Scientist: The target is an RNA helicase from seed plants, possibly a single domain: MAAEDNNPNKALTNTRFSDLNPPISEPVLDALSRSGFEFCTPVQAATIPLLCGYKDVAVDAATGSGKTLAFVIPIVEILRRASPPQPHQVMGVIISPTRELSSQIFKVAEPFISTLSNVRPMLLVGGAEVKADMRKIEEEGANLLIGTPGRLSDIMERMDALDFRNLEILILDEADRLLDMGFQKQISAIISRLPKLRRTGLFSATQTEAVEELSKAGLRNPVRVEVRAEVKRQKDLTSSQQVASSKTPSGLHLDSQPD

The starting nanobody is: EVQLLESGGGEVQPGGSLRLSCAASGFTFSSYDMSWYRQAPGKQREWVSTILPFGTRMYAESVKGRFTISRDNAKNTLYLQMSSLRAEDTAVYYCAKPKGKNDSFFDRGKNYWGQGTLVTVKP

Here is the predicted structure of the unmutated complex.
Amino acid sequence: MAAEDNNPNKALTNTRFSDLNPPISEPVLDALSRSGFEFCTPVQAATIPLLCGYKDVAVDAATGSGKTLAFVIPIVEILRRASPPQPHQVMGVIISPTRELSSQIFKVAEPFISTLSNVRPMLLVGGAEVKADMRKIEEEGANLLIGTPGRLSDIMERMDALDFRNLEILILDEADRLLDMGFQKQISAIISRLPKLRRTGLFSATQTEAVEELSKAGLRNPVRVEVRAEVKRQKDLTSSQQVASSKTPSGLHLDSQPD
Amino acid sequence: EVQLLESGGGEVQPGGSLRLSCAASGFTFSSYDMSWYRQAPGKQREWVSTILPFGTRMYAESVKGRFTISRDNAKNTLYLQMSSLRAEDTAVYYCAKPKGKNDSFFDRGKNYWGQGTLVTVKP
């Protein structure tokens, strides 16, 4: 048994970011090291390879599981492989339920996005004047939009100059909260403006019927990922794990060639 | 030598249940991703489910909510609990182990395979 599997912080595995396949690029590994990250959480170890490997994912993982890096790293690696964007070409969108969570995602993502010298992240949340957001986009560009559904939908509707035709990836973070807060219409509007051929990740702490419907509408043949429950809910872990394991993710593997 | 031996296949009515087992030997079982695949007559071998060493479970959309993968590291055994079986689940089911710890479980060319166990769901 590896010593790091017995880490007192049960949120970590013995899988190193440097050991993932497909390999993580050196600039991202350097950024991870500078930020003190060496070992993956369970959600990171399962999800990063899937998203980097061109699979849609529906991830049923507990709060505090390290979900942010699990989608930030694949976004950065996907955008590194893509042609450098023009200033107003939007290559990715991250949808999050609150200003606070969106701001936190933006802050976590910055060191990794900066390894892509030509990619401009833009935080789009309520509270600020929408015209200020529009002017900043006009002056500086925006290639990765991170924000709440209302402001994202508003900006996408108002700014014809933003080009979504080459979008590579969509992330729906905390999908259960997004739906509990009544954002179904705004999320649908956002999705309708995005190209059908994209990578999509959906992350949710609980698996509700509404989350399942969103997954079916927004994802194509996803791999369903069920991550181990948090330490403090060991009783709940057993019950949740059995219920969650009856909800099987889909994979593109149905079309894969056998050897 | 890596050996994977599937068992538990058989004939079942629609809506029925079966539990497949895979006895593993010749490697450190607890260190590897372990997978189930299946191959229906005339079709390509397709991925069904994977369980990672730390317990994360992954499922194909076609089996979600009906199949449960599990492992017993003390017994070096992989399991697939199948329920609500349908005619389209009829296939030979294979246990799979990636050749190296870092090989993708989706890459069929980089797996060791068992001999398979036949599951038949009668019409």

All structures and binding outcomes here are computed, not measured.

How would binding shift if the binder took on Asn102 to Thr?

Colleague: It is predicted to stay about level. This CDR3 position hydrogen-bonds to target Asn21 through its backbone, which Thr also does, despite a shifted pose. The start remains the parent sequence.

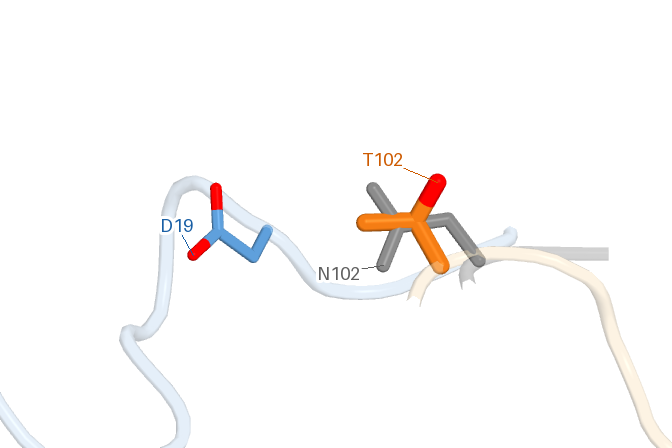
Asn102 to Thr, with the old side chain gray, the new one orange and target Asp19 blue. Only one of the repeated predictions is pictured each time, with dashes for its possible hydrogen bonds; the text goes by what most predictions agree on, which may be fewer bonds.

Scientist: Might a mutant with Thr56 to Tyr and Tyr59 to Met bind more poorly?

Colleague: Yes, far poorer binding is expected. In the parent's CDR2, Thr56 rests against target Val227, while Tyr59 touches target Glu226 and pairs backbones with Arg224. The mutant cannot be placed reliably, and neither swap can be blamed alone.

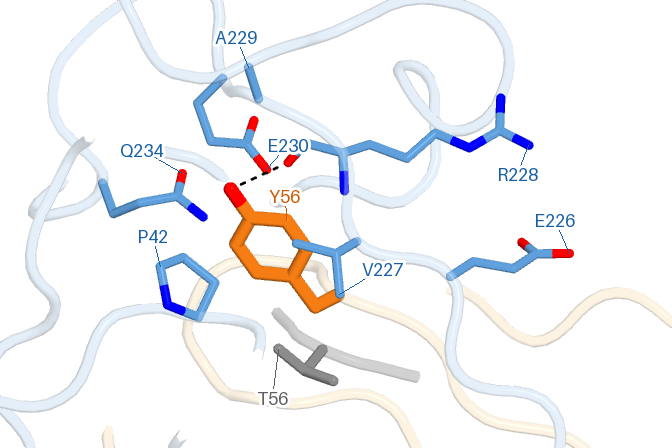
Thr56 to Tyr near target Pro42, Glu226 and Val227.

Scientist: How does Thr56 to Arg with Gly109 to Arg fare against the parent sequence?

Colleague: Far worse in the predictions, with no dependable pose. Gly109 in CDR3 has no stable contact to lose. A long, charged residue at 56 may suit target Val227 badly, though the swaps are not separated.

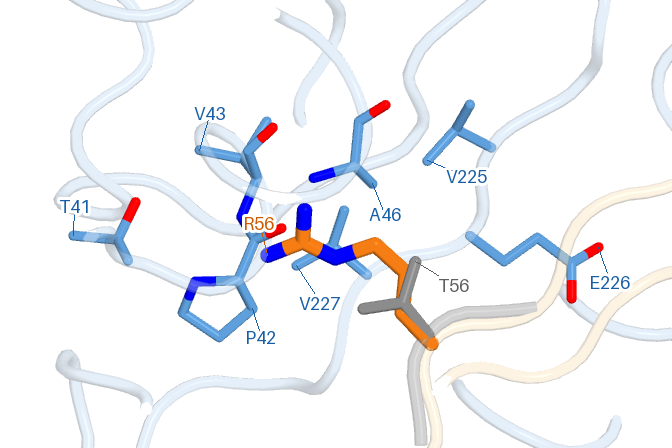
Thr56 to Arg, overlaid on the parent's pose, near target Pro42, Ala46 and Val227.

Scientist: Would Phe54 to Tyr be worth keeping?

Colleague: Yes, predicted binding improves, and it joins the parent sequence. Phe54 in CDR2 touches target Thr13, Pro42 and Ala45, and its backbone bonds to Arg228. Tyr adds a hydroxyl but keeps only Thr13 in a shifted pose, so these contacts don't explain the gain.

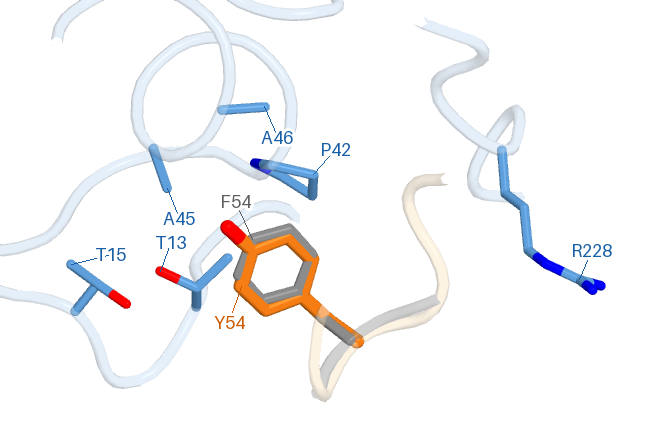
Phe54 to Tyr near target Thr13, Pro42, Ala45 and Arg228.

Scientist: Is Thr56 to Val likely to gain or lose affinity?

Colleague: It is expected to gain, and it is carried forward. Val keeps the contact with target Val227 and adds Pro42 and Ala46. Trading a hydroxyl for a methyl at nearly the same size probably suits this nonpolar patch.

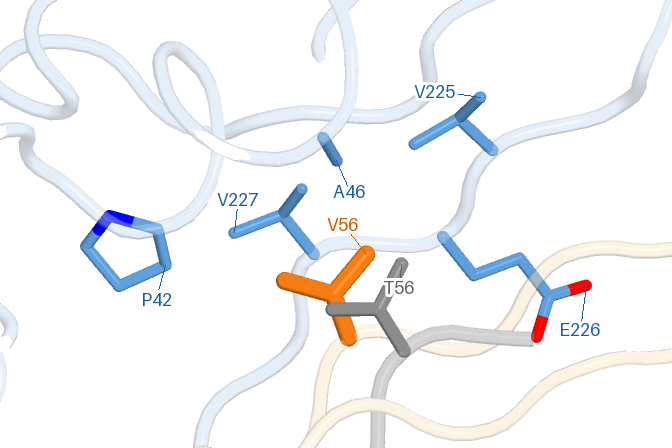
Thr56 to Val among target Pro42, Ala46 and Val227.

Scientist: Say what Tyr54 to Gln with Arg57 to His does to the interaction.

Colleague: It loosens the modelled interaction. Gln54 keeps target Thr13 and Pro42 but loses Ala45. His57, also in CDR2, keeps the backbone bond to target Glu226 and touches Arg228, but gives up Arg's salt bridge to Glu226. The pose moves, and binder Val56 loses target Ala46 and Val227. Either swap could be responsible.

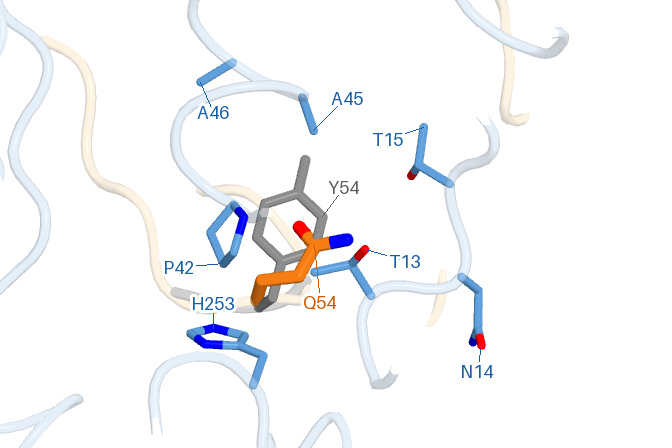
Tyr54 to Gln near target Thr13, Pro42 and Ala45.

Scientist: How would binding shift with Arg57 to Tyr and Phe106 to Gly?

Colleague: Hardly at all, by prediction, so the parent sequence stands. Tyr57 loses the salt bridge but keeps the backbone bond, and Gly106 in CDR3 gives up target Leu50 and Val223. A shifted pose may compensate: binder Phe105 takes over target Leu50, and binder Gly55 pairs backbones with target Arg228.

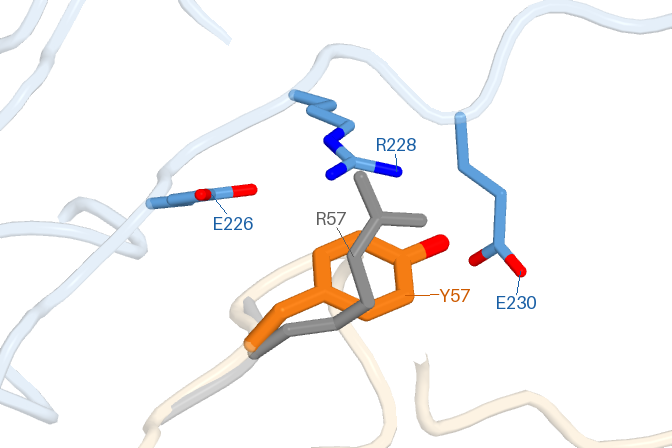
Arg57 to Tyr beside target Glu226, Arg228 and Glu230.

Scientist: Might the Ser31 to Lys mutant bind more poorly?

Colleague: No, similar binding is expected. Neither residue at this CDR1 position holds a lasting contact with the target, and Ser stays.

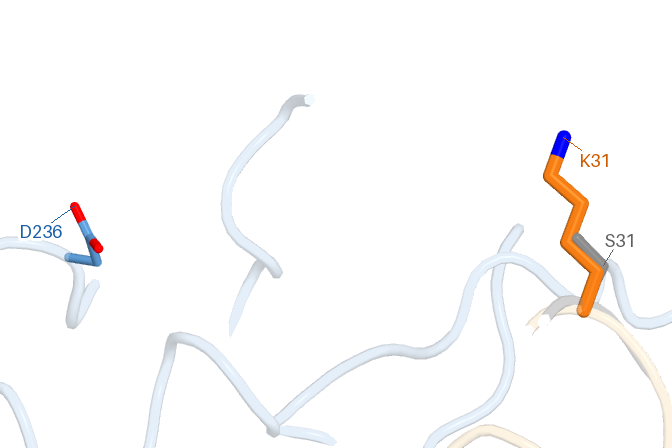
Ser31 to Lys with target Asp236.

Scientist: How does Ser31 to Asp with Met58 to Leu compare with the parent sequence?

Colleague: It is predicted to fare about equally, and neither swap is kept. Position 31 remains unengaged. Met58 in CDR2 lies against target Ala46, Leu50 and Val223, whereas Leu meets Val223 and Val225, plausibly an even trade of hydrophobic contacts.

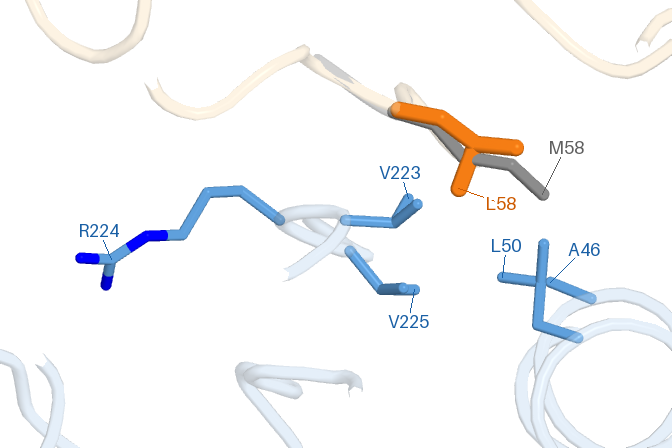
Met58 to Leu among target Ala46, Leu50, Val223 and Val225.

Scientist: Would Met58 to Trp with Asn102 to Ser be worth keeping?

Colleague: No, computed binding declines sharply, and no reliable pose emerges. Trp may be too bulky for Met58's hydrophobic site. However, binder Asn102 contacts target Asp19 and Asn21 in the parent, so its replacement could contribute.

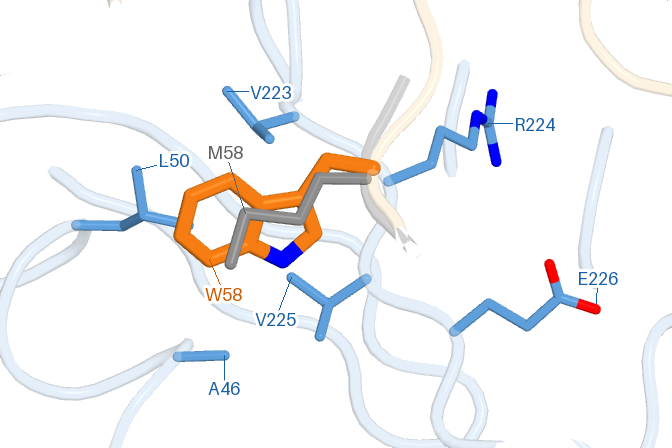
Met58 to Trp near target Ala46, Leu50 and Val223.

Scientist: Assess whether Leu52 to Phe gains or loses affinity.

Colleague: It is expected to lose. Both residues at this CDR2 position touch target Ala46, and binder Met58 even adds target Val225. The contacts don't account for the loss, although the ring may crowd its neighbours.

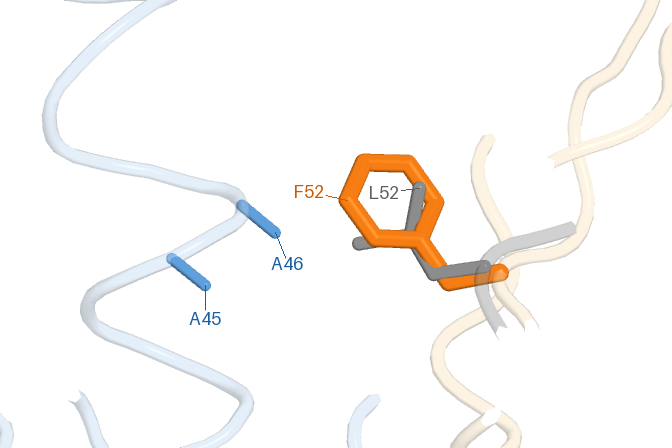
Leu52 to Phe beside target Ala45 and Ala46.

Scientist: What does Asp103 to His do to the interaction?

Colleague: Nothing notable; the modelled interaction holds, and Asp stays. This CDR3 residue only grazes target Asn21, and His finds no steady partner. Contacts reshuffle as the pose moves, with binder Phe105 replacing Phe106 against target Leu50 and binder Asn102 losing its bond to target Asn21.

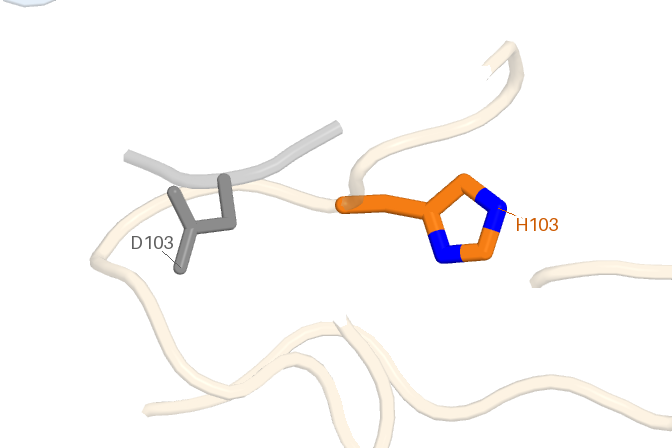
Asp103 to His, with the parent overlaid on the new pose and no target residue near enough to draw.

Scientist: How would binding shift with Val56 to Leu and Asn102 to Ile?

Colleague: It is predicted to weaken greatly, leaving no trustworthy pose. Val56 fits against target Pro42, Ala46 and Val227, where even one extra carbon may be too much. Ile102 could also disturb the contacts with target Asp19 and Asn21.

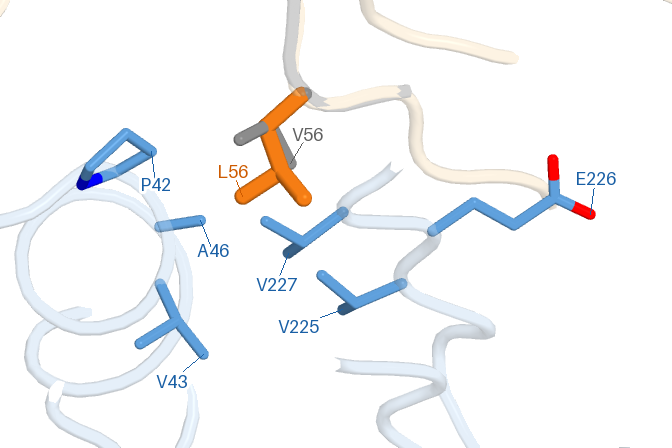
Val56 to Leu, overlaid on the parent's pose, near target Pro42, Ala46 and Val227.

Scientist: Might Val56 to Trp with Arg57 to Asn bind more poorly?

Colleague: Yes, much poorer binding is expected, and the mutant's placement is uncertain. Trp probably overfills Val56's site, while Asn cannot form Arg57's salt bridge to target Glu226. Their shares of the loss are unknown.

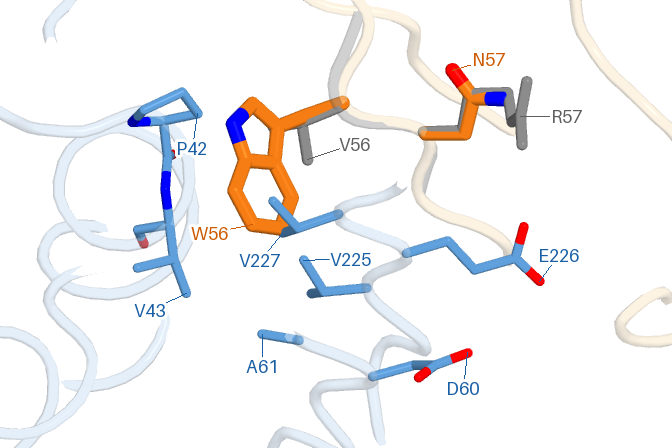
Val56 to Trp and Arg57 to Asn, overlaid on the parent's pose, near target Pro42, Glu226 and Val227.

Scientist: Briefly, how does Tyr54 to Asp fare against the parent sequence?

Colleague: It is predicted to fare worse. Asp still reaches target Thr13 and Pro42 but loses Ala45. A short, charged side chain probably covers this largely nonpolar surface less well than a ring.

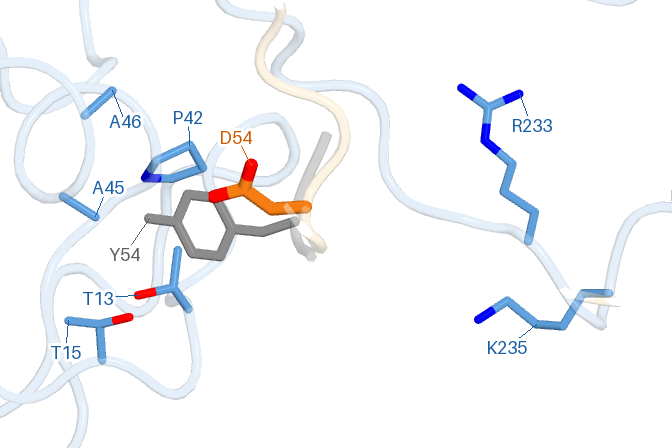
Tyr54 to Asp near target Thr13, Pro42 and Ala45.

Scientist: Would Leu52 to Thr with Asn111 to Leu be worth keeping?

Colleague: Yes, computed binding improves, and both enter the parent sequence. Thr52 only brushes target Ala46, which Leu sits against, and binder Met58 gains target Val225. Position 111 in CDR3 has no steady target contact before or after. Less bulk at 52 would fit the result with Phe, but neither swap can be credited alone.

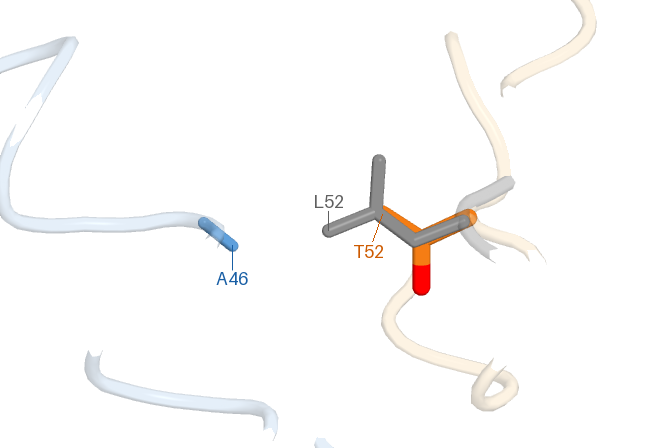
Leu52 to Thr beside target Ala46.

Scientist: Is Asn102 to Lys likely to gain or lose affinity?

Colleague: Likely neither; predicted affinity holds, so Asn stays. In a shifted pose, Lys still touches target Asp19 and bonds through its backbone to Asn21. It adds a salt bridge to Asp19, perhaps offset by the cost of shedding water from both charges.

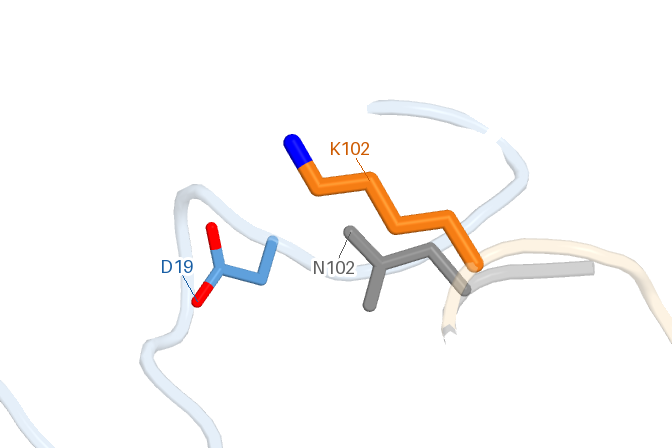
Asn102 to Lys beside target Asp19.

Scientist: Which design ranks best overall?

Colleague: The one combining Leu52 to Thr, Phe54 to Tyr, Thr56 to Val and Asn111 to Leu. It is predicted to bind far better than the start, with a confidently modelled interface. Its sequence is: EVQLLESGGGEVQPGGSLRLSCAASGFTFSSYDMSWYRQAPGKQREWVSTITPYGVRMYAESVKGRFTISRDNAKNTLYLQMSSLRAEDTAVYYCAKPKGKNDSFFDRGKLYWGQGTLVTVKP

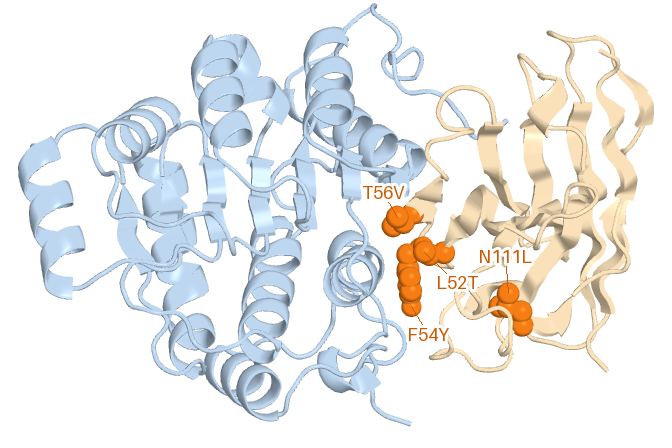
The final complex, with the target pale blue, the binder pale orange and side chains that differ from the start as orange spheres.

Scientist: What does this target want from a binder?

Colleague: The predictions favor an interface centred on CDR2. Binder position 54 prefers an aromatic ring, best of those tried Tyr, which in the final model touches target Thr13 and Pro42 and hydrogen-bonds to Asn14's backbone. Position 56 prefers small, nonpolar Val against target Pro42 and Ala46, and 58 accepts Met or Leu against target Val223 and Val225.

Binder Arg57 and Tyr59 pair backbones with the target strand at Glu226 and Arg224. From the framework, Trp47 touches target Val223, while Glu61 and Lys64 form salt bridges to target Arg224 and Glu226, respectively. Thr52 and Leu111 are favored as a pair, and binder positions 31, 102 and 103 tolerate some change without benefit.

The predictions argue against Phe at 52 and Asp at 54. Larger residues at 56 and Trp at 58 also look best avoided, although each appears only alongside a second swap.